Editing a minibinder against an Enterobacter protein tyrosine phosphatase

The target was a protein tyrosine phosphatase from Enterobacter, or possibly one domain of it: MFRRILVICTGNICRSPAGERLLRRALPGVVVDSAGTLGITGYPADRMMQAVCEAGGISLDGHLSRPVTPSLMRVYDLLLAMEQSHISHLTALAPEARGKILLFSHWSENVSHKNINDPYGQNRQAFEQVFFQLEQAARAWAQHLRG

The starting design was a 90-residue minibinder: MKEEEEKRLKFIRENAERLLRLIAEAEEKAKKSPNYKKFKRKSKKITRKIKKELERLKEADPEERIYRYFKLLRKMSRFLFGDDFKEILQ

Modelled complex:
């Protein structure tokens, strides 16, 4: 059904690289990439996020940050953002894409807030919490798309 | 390497300038809004913080520079695309 998914956060160094790799693992055969609403080009994934992902069996090797553009958004069938403010930014950037923008946590259950908050500048426990949220959300997407 | 850190500093400056341009564009849209005074006041505060953080980036070690930049990105994203001014930007 979906063939190409773009995962989006602000900087494209913590949440969206991890979400990209987790979702790619959960959806064999689907192209999953990532970008940032205000990302700088060419910056590697955050070292703490790398460490937390490695401990959870996910490599962020080879990731380089990049900004999202309208042309990039057109390439993907589904855009998954970490926070409501990202959806607002993406909608302003390319209004025609509104119908394919959802939260990464869209199918997650038992959460009072569906935003996945930025762990940057916080301790390892904050990064581990974000990793858990991303992993649960990626699994929920796989369950939803497969039935 | 010193060369890689100079490249990162250049990227940080260029992105900060892009963010300032985005604020200026949003301010132009806001001039027609009844919320203009509130928007302009907050825009002024954010602009000062960006300029202050750019000065601090000259003196910070490499890890501190990246930390400060991404914290600034979070504040900017919430200012530009949060609920307070969404009627101006959307």
């Amino acid at each position: 059904m979906f063939r190409r998914i773009l995962v989006i956060c602000t900087g494209n160094i913590c949440r969206s690289p991890a979400g990209e790799r987790l979702l790619r693992r959960a959806l064999p055969g689907v192209v999953v990439d990532s970008a940032g609403t205000l990302g700088i080009t060419g910056y590697p994934a955050d070292r703490m996020m790398q460490a937390v992902c490695e401990a959870g069996g996910i490599s962020l090797d080879g990731h380089l940050s990049r900004p999202v553009t309208p042309s990039l958004m057109r390439v993907y069938d589904l855009l998954l953002a970490m926070e409501q403010s990202h959806i607002s930014h993406l909608t302003a950037l390319a209004p025609e894409a509104r119908g394919k923008i959802l939260l990464f946590s869209h199918w997650s259950e038992n959460v009072s807030h569906k935003n996945i908050n930025d762990p940057y500048g916080q301790n390892r426990q904050a990064f581990e919490q974000v990793f858990f949220q991303l992993e649960q959300a990626a699994r929920a997407w796989a369950q939803h798309l497969r039935g | 390497m010193k060369e890689e850190e100079e490249k990162r500093l250049k990227f940080i400056r260029e992105n900060a300038e892009r963010l300032l341009r985005l604020i200026a564009e949003a301010e132009e849209k806001a001039k027609k809004s009844p919320n203009y005074k509130k928007f302009k006041r907050k825009s002024k505060k954010i602009t000062r913080k960006i300029k202050k953080e750019l000065e601090r980036l000259k003196e910070a070690d490499p890890e501190e520079r990246i930390y400060r930049y991404f914290k600034l990105l979070r504040k900017m994203s919430r200012f530009l695309f949060g609920d307070d001014f969404k009627e101006i930007l959307q």

The site consisted of target loops carrying Thr10 to Ile13, Thr37 to Pro44 and Asp118 to Gly121, along with a helical stretch from Ser85 to His89. The binder faced it mainly with its first and third helices. All structures and binding effects described here were computed, not measured. Each mutant was made by editing the best design so far.

The first mutant combined S77Q and F81S in the third helix. Binder Ser77 had grazed target Thr10, Ser85 and His86, while binder Phe81 had packed against target Ser85, Ser88 and His89. By the model's reckoning, this variant was a weaker binder than the starting design. It had no reliable pose. Losing the aromatic ring may have loosened the grip on the target helix, but the two edits could not be separated.

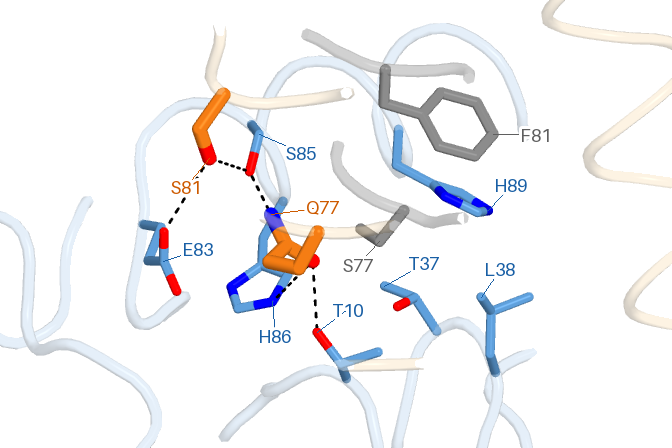
S77Q and F81S near target Thr10, Ser85, His86 and His89, with old side chains in gray, new ones in orange and target residues in blue. Each close-up shows one of several predicted models, with close polar atoms joined by dashes; a bond that most other predictions lack is treated as absent in the text.

Y67F removed the hydroxyl from a third-helix tyrosine that lay against target Tyr120 and Gly121. The variant's predicted binding paralleled that of the starting design. The new ring still met Tyr120, so the hydroxyl seemed dispensable, although a salt bridge from binder Arg78 to target Glu83 was among the contacts lost.

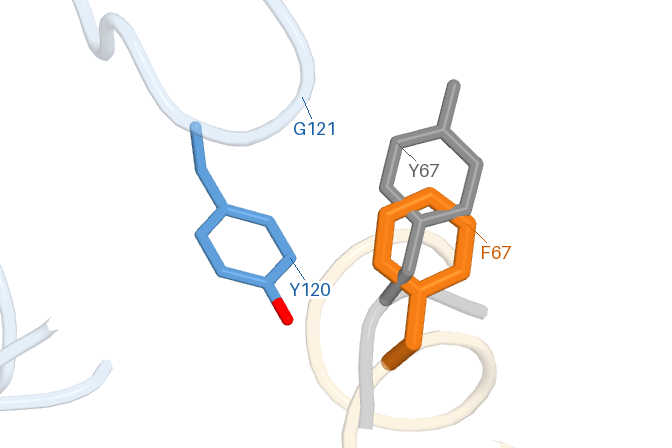
Y67F beside target Tyr120 and Gly121.

Next came N15M in the first helix and E63M in the third. Binder Asn15 had brushed target Leu38, and binder Glu63 had brushed target Arg47. With these edits, the modelled interaction was undermined. No trustworthy pose emerged, and such light contacts did not reveal which replacement mattered.

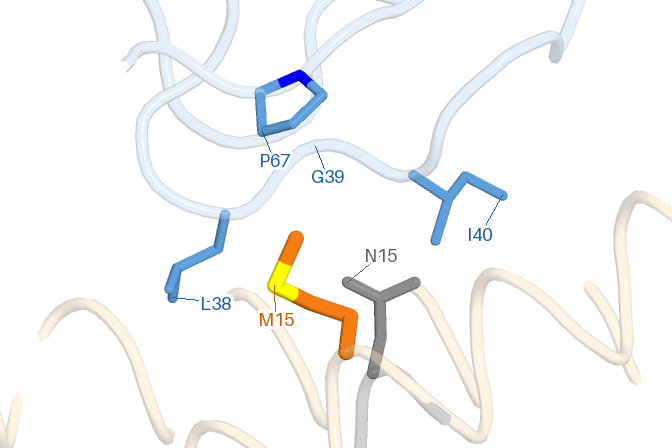
N15M, overlaid on the earlier design's pose, near target Leu38, Gly39 and Ile40.

E63R reversed the charge of the same binder glutamate at the edge of target Arg47. The binder bearing it was predicted to underperform the starting design, and it could not be placed with confidence. Both this mutant and the previous one removed a negative charge near Arg47, so a useful electrostatic attraction may have been lost.

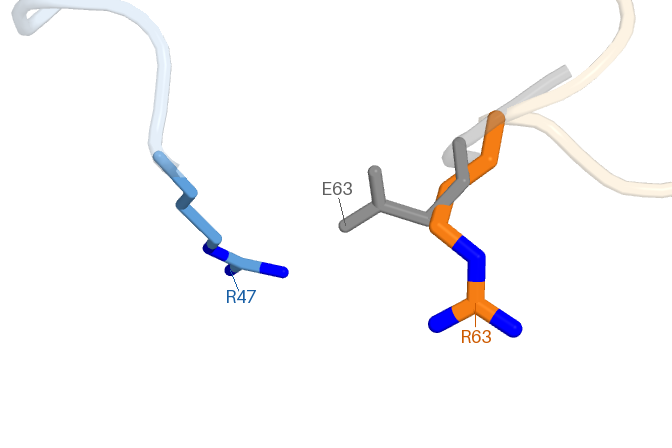
E63R, overlaid on the earlier design's pose, near target Arg47.

F11Q and F70M replaced two binder phenylalanines. Phe11, in the first helix, had only skimmed target Ile40, whereas Phe70, in the third, sat among target Gly11, Ile13, Ile40, Tyr43 and Tyr120. By the model's reckoning, this variant bound more strongly than the starting design, and it became the best design so far. Binder Gln11 packed against target Ile40 and Thr41 and hydrogen-bonded to the side chain and backbone of Thr41. Binder Met70 kept contact with target Ile13 and Tyr120. An amide suits an exposed polar loop, and flexible methionine can adapt to a hydrophobic recess, so either edit might have helped. Both were carried forward.

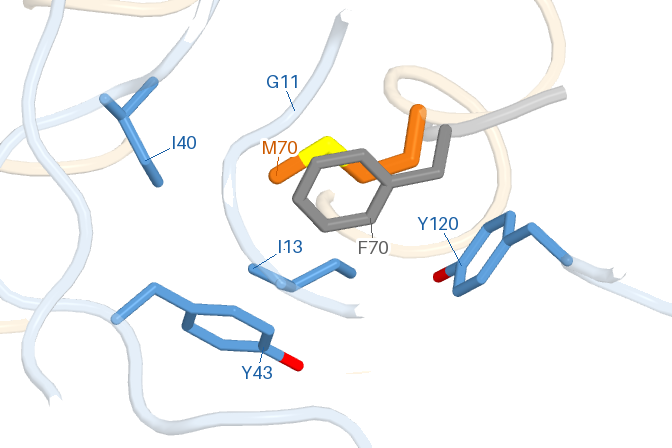
F70M among target Gly11, Ile13, Ile40, Tyr43 and Tyr120.

Y67R put arginine in place of the binder ring resting on target Tyr120. The variant's computed binding matched that of the best design so far. Arginine hardly reached Tyr120, suggesting that close aromatic packing here was not essential. The tyrosine was retained.

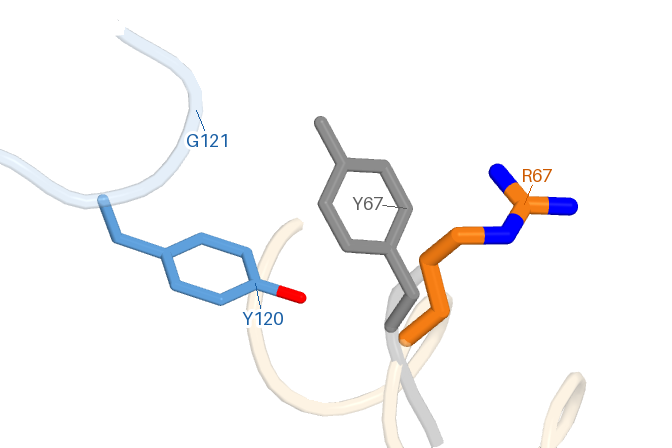
Y67R beside target Tyr120 and Gly121.

L19E introduced a charge where a first-helix leucine packed against target Leu38. With L19E, the predicted interaction was undisturbed, and the edit was not kept. Glutamate still lay against Leu38, probably using its methylene groups while leaving its charge exposed to water.

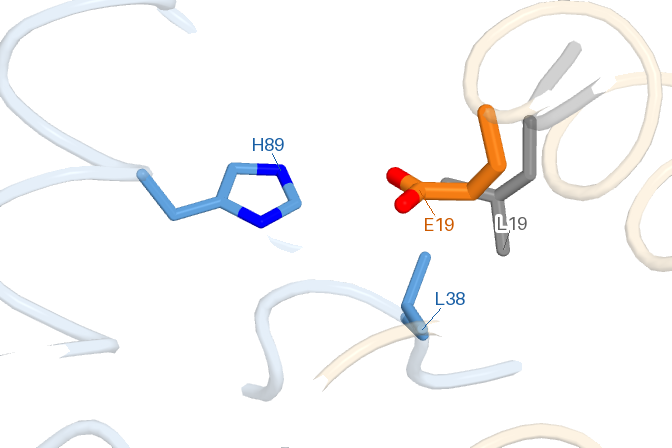
L19E near target Leu38 and His89.

E4T and R18K both altered the first helix. Binder Glu4 had no lasting target contact, and binder Arg18 only grazed target Thr37, Leu38 and His89. The binder bearing both was predicted to perform like the best design so far. Neither new residue engaged the target steadily, as would fit peripheral positions, and neither was kept.

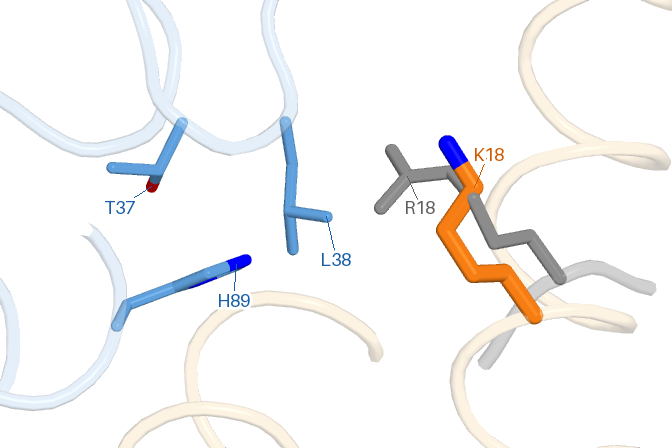
R18K near target Thr37, Leu38 and His89.

S77Q was then tried alone, lengthening a binder serine that at this stage barely reached target Leu38. By the model's reckoning, the variant was a far stronger binder, and it became the best design so far. Gln77 packed against target Thr10 and His86 and hydrogen-bonded to target Thr37, His89 and the backbone of Ser85. Its length and its amide, which both donates and accepts hydrogen bonds, apparently let it satisfy a polar pocket beyond serine's reach. This cast suspicion on F81S in the first mutant, although the two backgrounds differed.

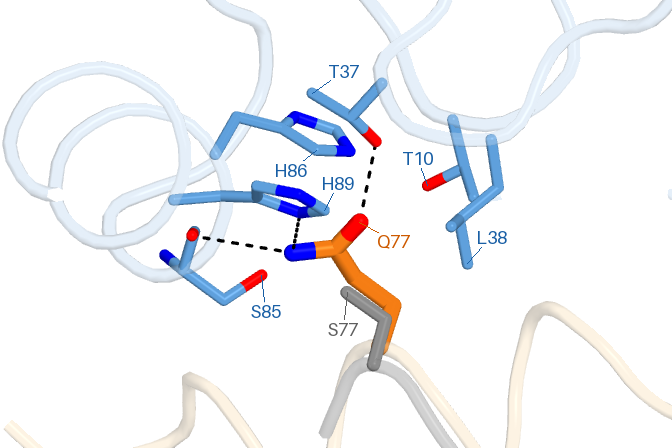
S77Q among target Thr10, Thr37, Ser85, His86 and His89.

E5I replaced a first-helix glutamate that lightly touched target Tyr43. The variant's predicted binding fell far below that of the best design so far. Isoleucine made no steady target contact. Elsewhere, binder Tyr69 lost a hydrogen bond to the backbone of target Leu38, and binder Met70 lost its packing on target Gly11 and Ile13. The edited residue's own contacts did not explain so large an effect.

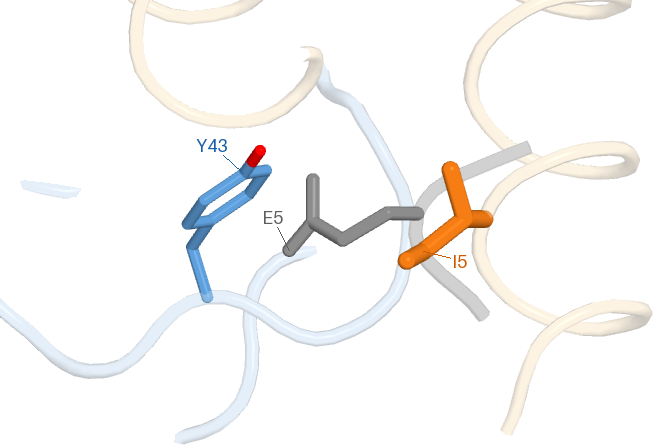
E5I near target Tyr43.

L73E placed an acid in the third helix, where leucine had packed against target Thr10 and Leu38. Due to L73E, the modelled interaction was severely undermined. Glutamate kept contact with Leu38 but not Thr10, and binder Gln77 also lost its packing on Thr10. Unlike position 19, this position lay in the middle of the interface, where burying a charge was probably costly.

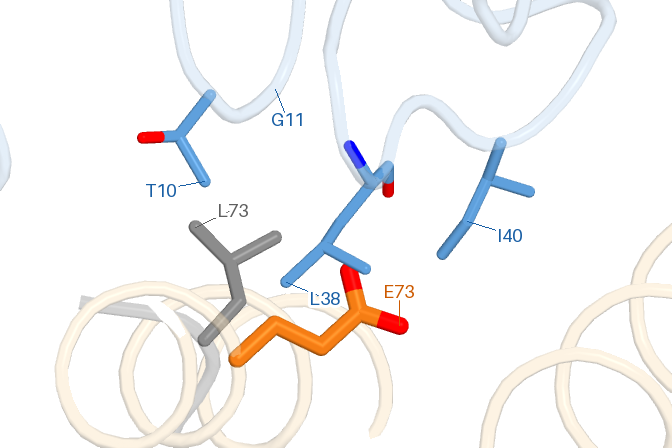
L73E among target Thr10, Gly11, Leu38 and Ile40.

Q77T shortened the binder glutamine that hydrogen-bonded to target Thr37, Ser85 and His89. The binder bearing it was predicted to perform far worse than the best design so far. Threonine only brushed target Thr10 and made none of those bonds. Like serine, it seemed too short to span the pocket.

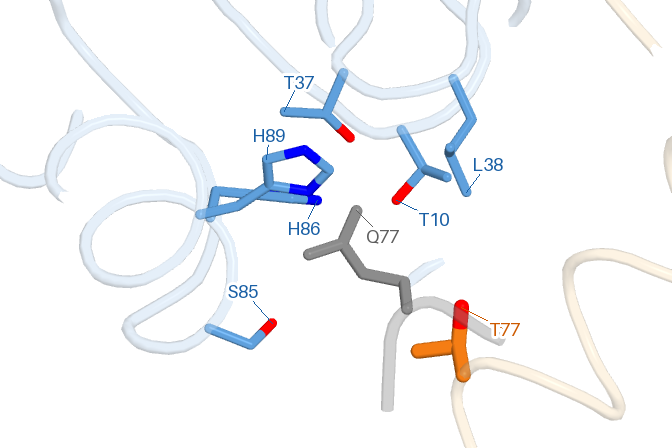
Q77T among target Thr10, Thr37, Ser85, His86 and His89.

R74F replaced a third-helix arginine that formed a salt bridge with target Asp118 and a hydrogen bond to the backbone of target Tyr120. By the model's reckoning, this variant was a much stronger binder, and it became the best design so far. Phe74 packed against target Thr10, Asp118 and Tyr120. Binder Asn15 also gained a hydrogen bond to the backbone of target Gly39, and binder Lys71 came to rest on target Tyr120. Filling this space with a ring was evidently worth more than the polar bonds, perhaps because charged groups pay heavily to shed their water.

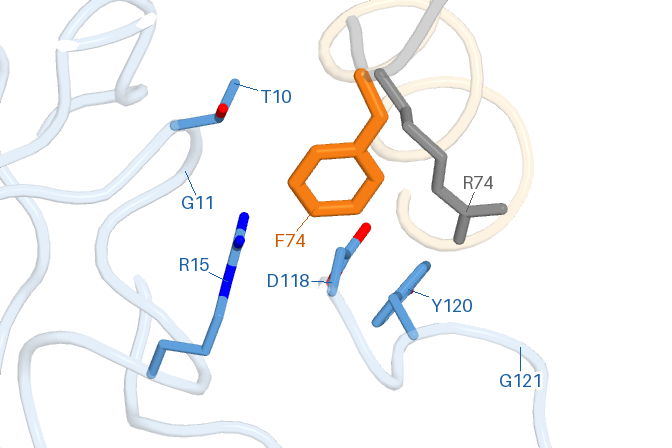
R74F among target Thr10, Arg15, Asp118 and Tyr120.

I12N put a polar side chain where a first-helix isoleucine packed against target Ile40 and Tyr43. The variant's computed binding was far poorer than that of the best design so far. Asparagine still touched Tyr43 and even hydrogen-bonded to it, but no longer packed against Ile40. The new bond probably could not repay the loss of hydrophobic cover.

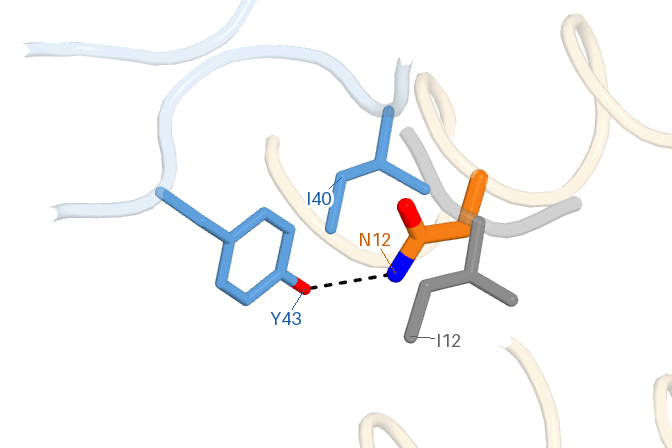
I12N beside target Ile40 and Tyr43.

Q77E swapped amide for carboxylate on the binder residue that linked target Thr37, His89 and the Ser85 backbone. Due to Q77E, the predicted interaction was greatly weakened. Glutamate hydrogen-bonded to target Thr10, Thr37, His86 and His89, but the bond to Ser85 disappeared. A carboxylate cannot donate to a backbone carbonyl and is expensive to bury, which may explain why a well-connected residue fared so poorly.

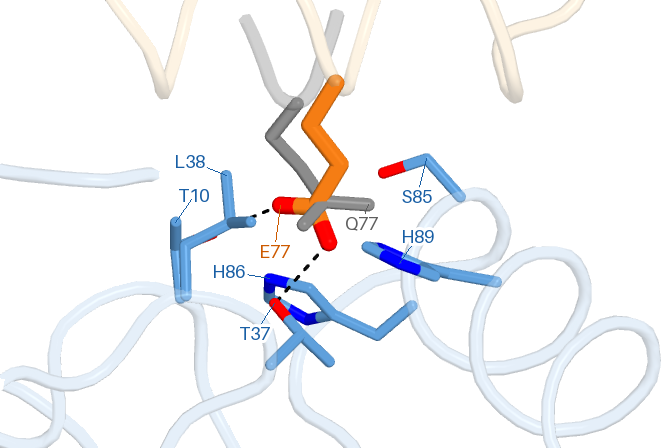
Q77E among target Thr10, Thr37, Ser85, His86 and His89.

Y69F removed the hydroxyl from a third-helix tyrosine lying against target Ile40. The binder bearing it was predicted to fall far short of the best design so far. Phenylalanine held no steady target contact, and binder Asn15 lost its hold on target Gly39 and Ile40. The hydroxyl had reached the backbone of target Leu38 in an earlier design and may have helped seat the ring, though no such bond was evident just before this edit.

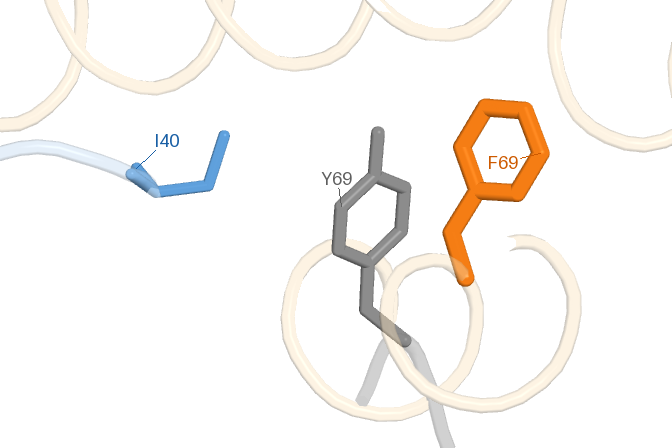
Y69F beside target Ile40.

R8V and R18K changed two first-helix arginines. Binder Arg8 had packed against target Tyr43, while binder Arg18 now skimmed target Pro67. By the model's reckoning, the variant was a weaker binder than the best design so far. Valine still met Tyr43, and lysine had no lasting contact. Since R18K had been tolerated alongside E4T, losing the long, charged Arg8 was the likelier cause, but it was not tested alone.

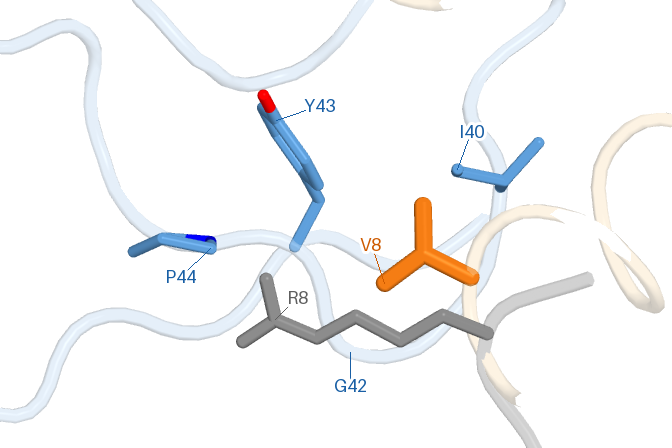
R8V near target Ile40, Gly42, Tyr43 and Pro44.

Y67E put an acid in place of the binder tyrosine on target Tyr120. The variant's predicted binding lagged far behind that of the best design so far. Glutamate scarcely touched Tyr120, but that had also been true of the tolerated arginine. Negative charge near the loop carrying target Asp118 was thus a plausible cause, although the binder had changed between the two tests.

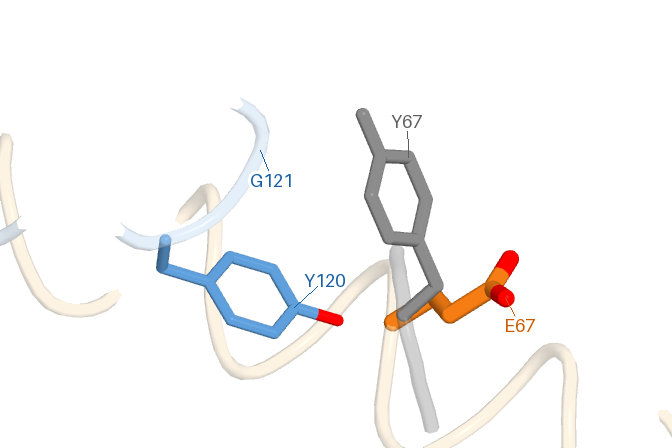
Y67E beside target Tyr120 and Gly121.

M70A cut back the binder methionine that packed against target Ile13 and Tyr120. Due to M70A, the modelled interaction was badly undermined, and no dependable pose was found. Phenylalanine and methionine had both occupied this recess, whereas alanine presumably left it empty.

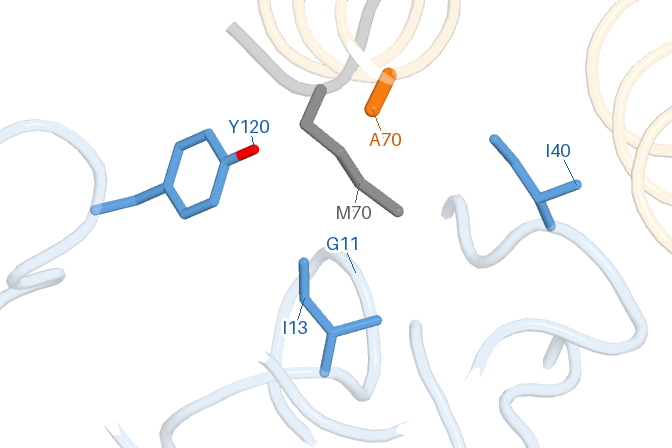
M70A, overlaid on the earlier design's pose, near target Gly11, Ile13, Ile40 and Tyr120.

The best design overall carried F11Q, F70M, R74F and S77Q. It had a confidently modelled interface and was predicted to bind far better than the starting design.

Its sequence was: MKEEEEKRLKQIRENAERLLRLIAEAEEKAKKSPNYKKFKRKSKKITRKIKKELERLKEADPEERIYRYMKLLFKMQRFLFGDDFKEILQ

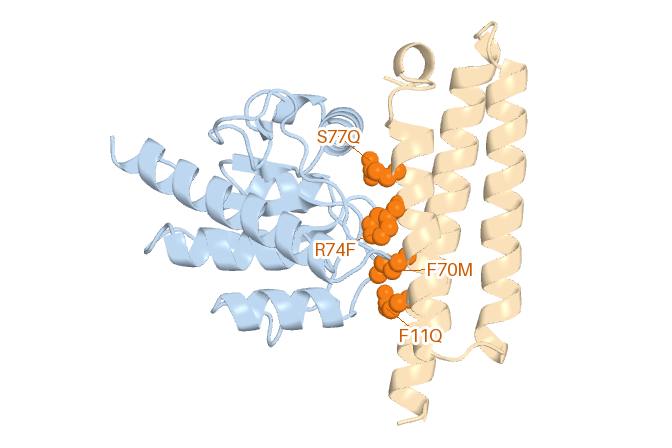
The whole final complex, with the target in pale blue, the binder in pale orange and the side chains that differ from the start as orange spheres.

Against this target, the predictions favored a hydrophobic core on the binder's third helix: a large side chain such as Met70 against target Ile13 and Tyr120, Leu73 against target Leu38 and Ile40, and an aromatic Phe74 among target Thr10, Asp118 and Tyr120. Beside that core, they favored a long, neutral amide, binder Gln77, for the polar pocket around target Thr37, Ser85 and His89. The target's Ile40 loop was best served by binder Ile12 and by Tyr69 with its hydroxyl intact. Support for binder Gln11, Arg8 and Phe81 was less direct, because each was edited only in combination.

The predictions disfavored acids at binder positions 67, 73 and 77, short side chains at 70 and 77, and asparagine at 12. They also favored leaving binder Glu5 and Glu63 alone despite their faint contacts. There was more freedom at position 19, apparently at 4 and 18, and at 67, which accepted phenylalanine or arginine.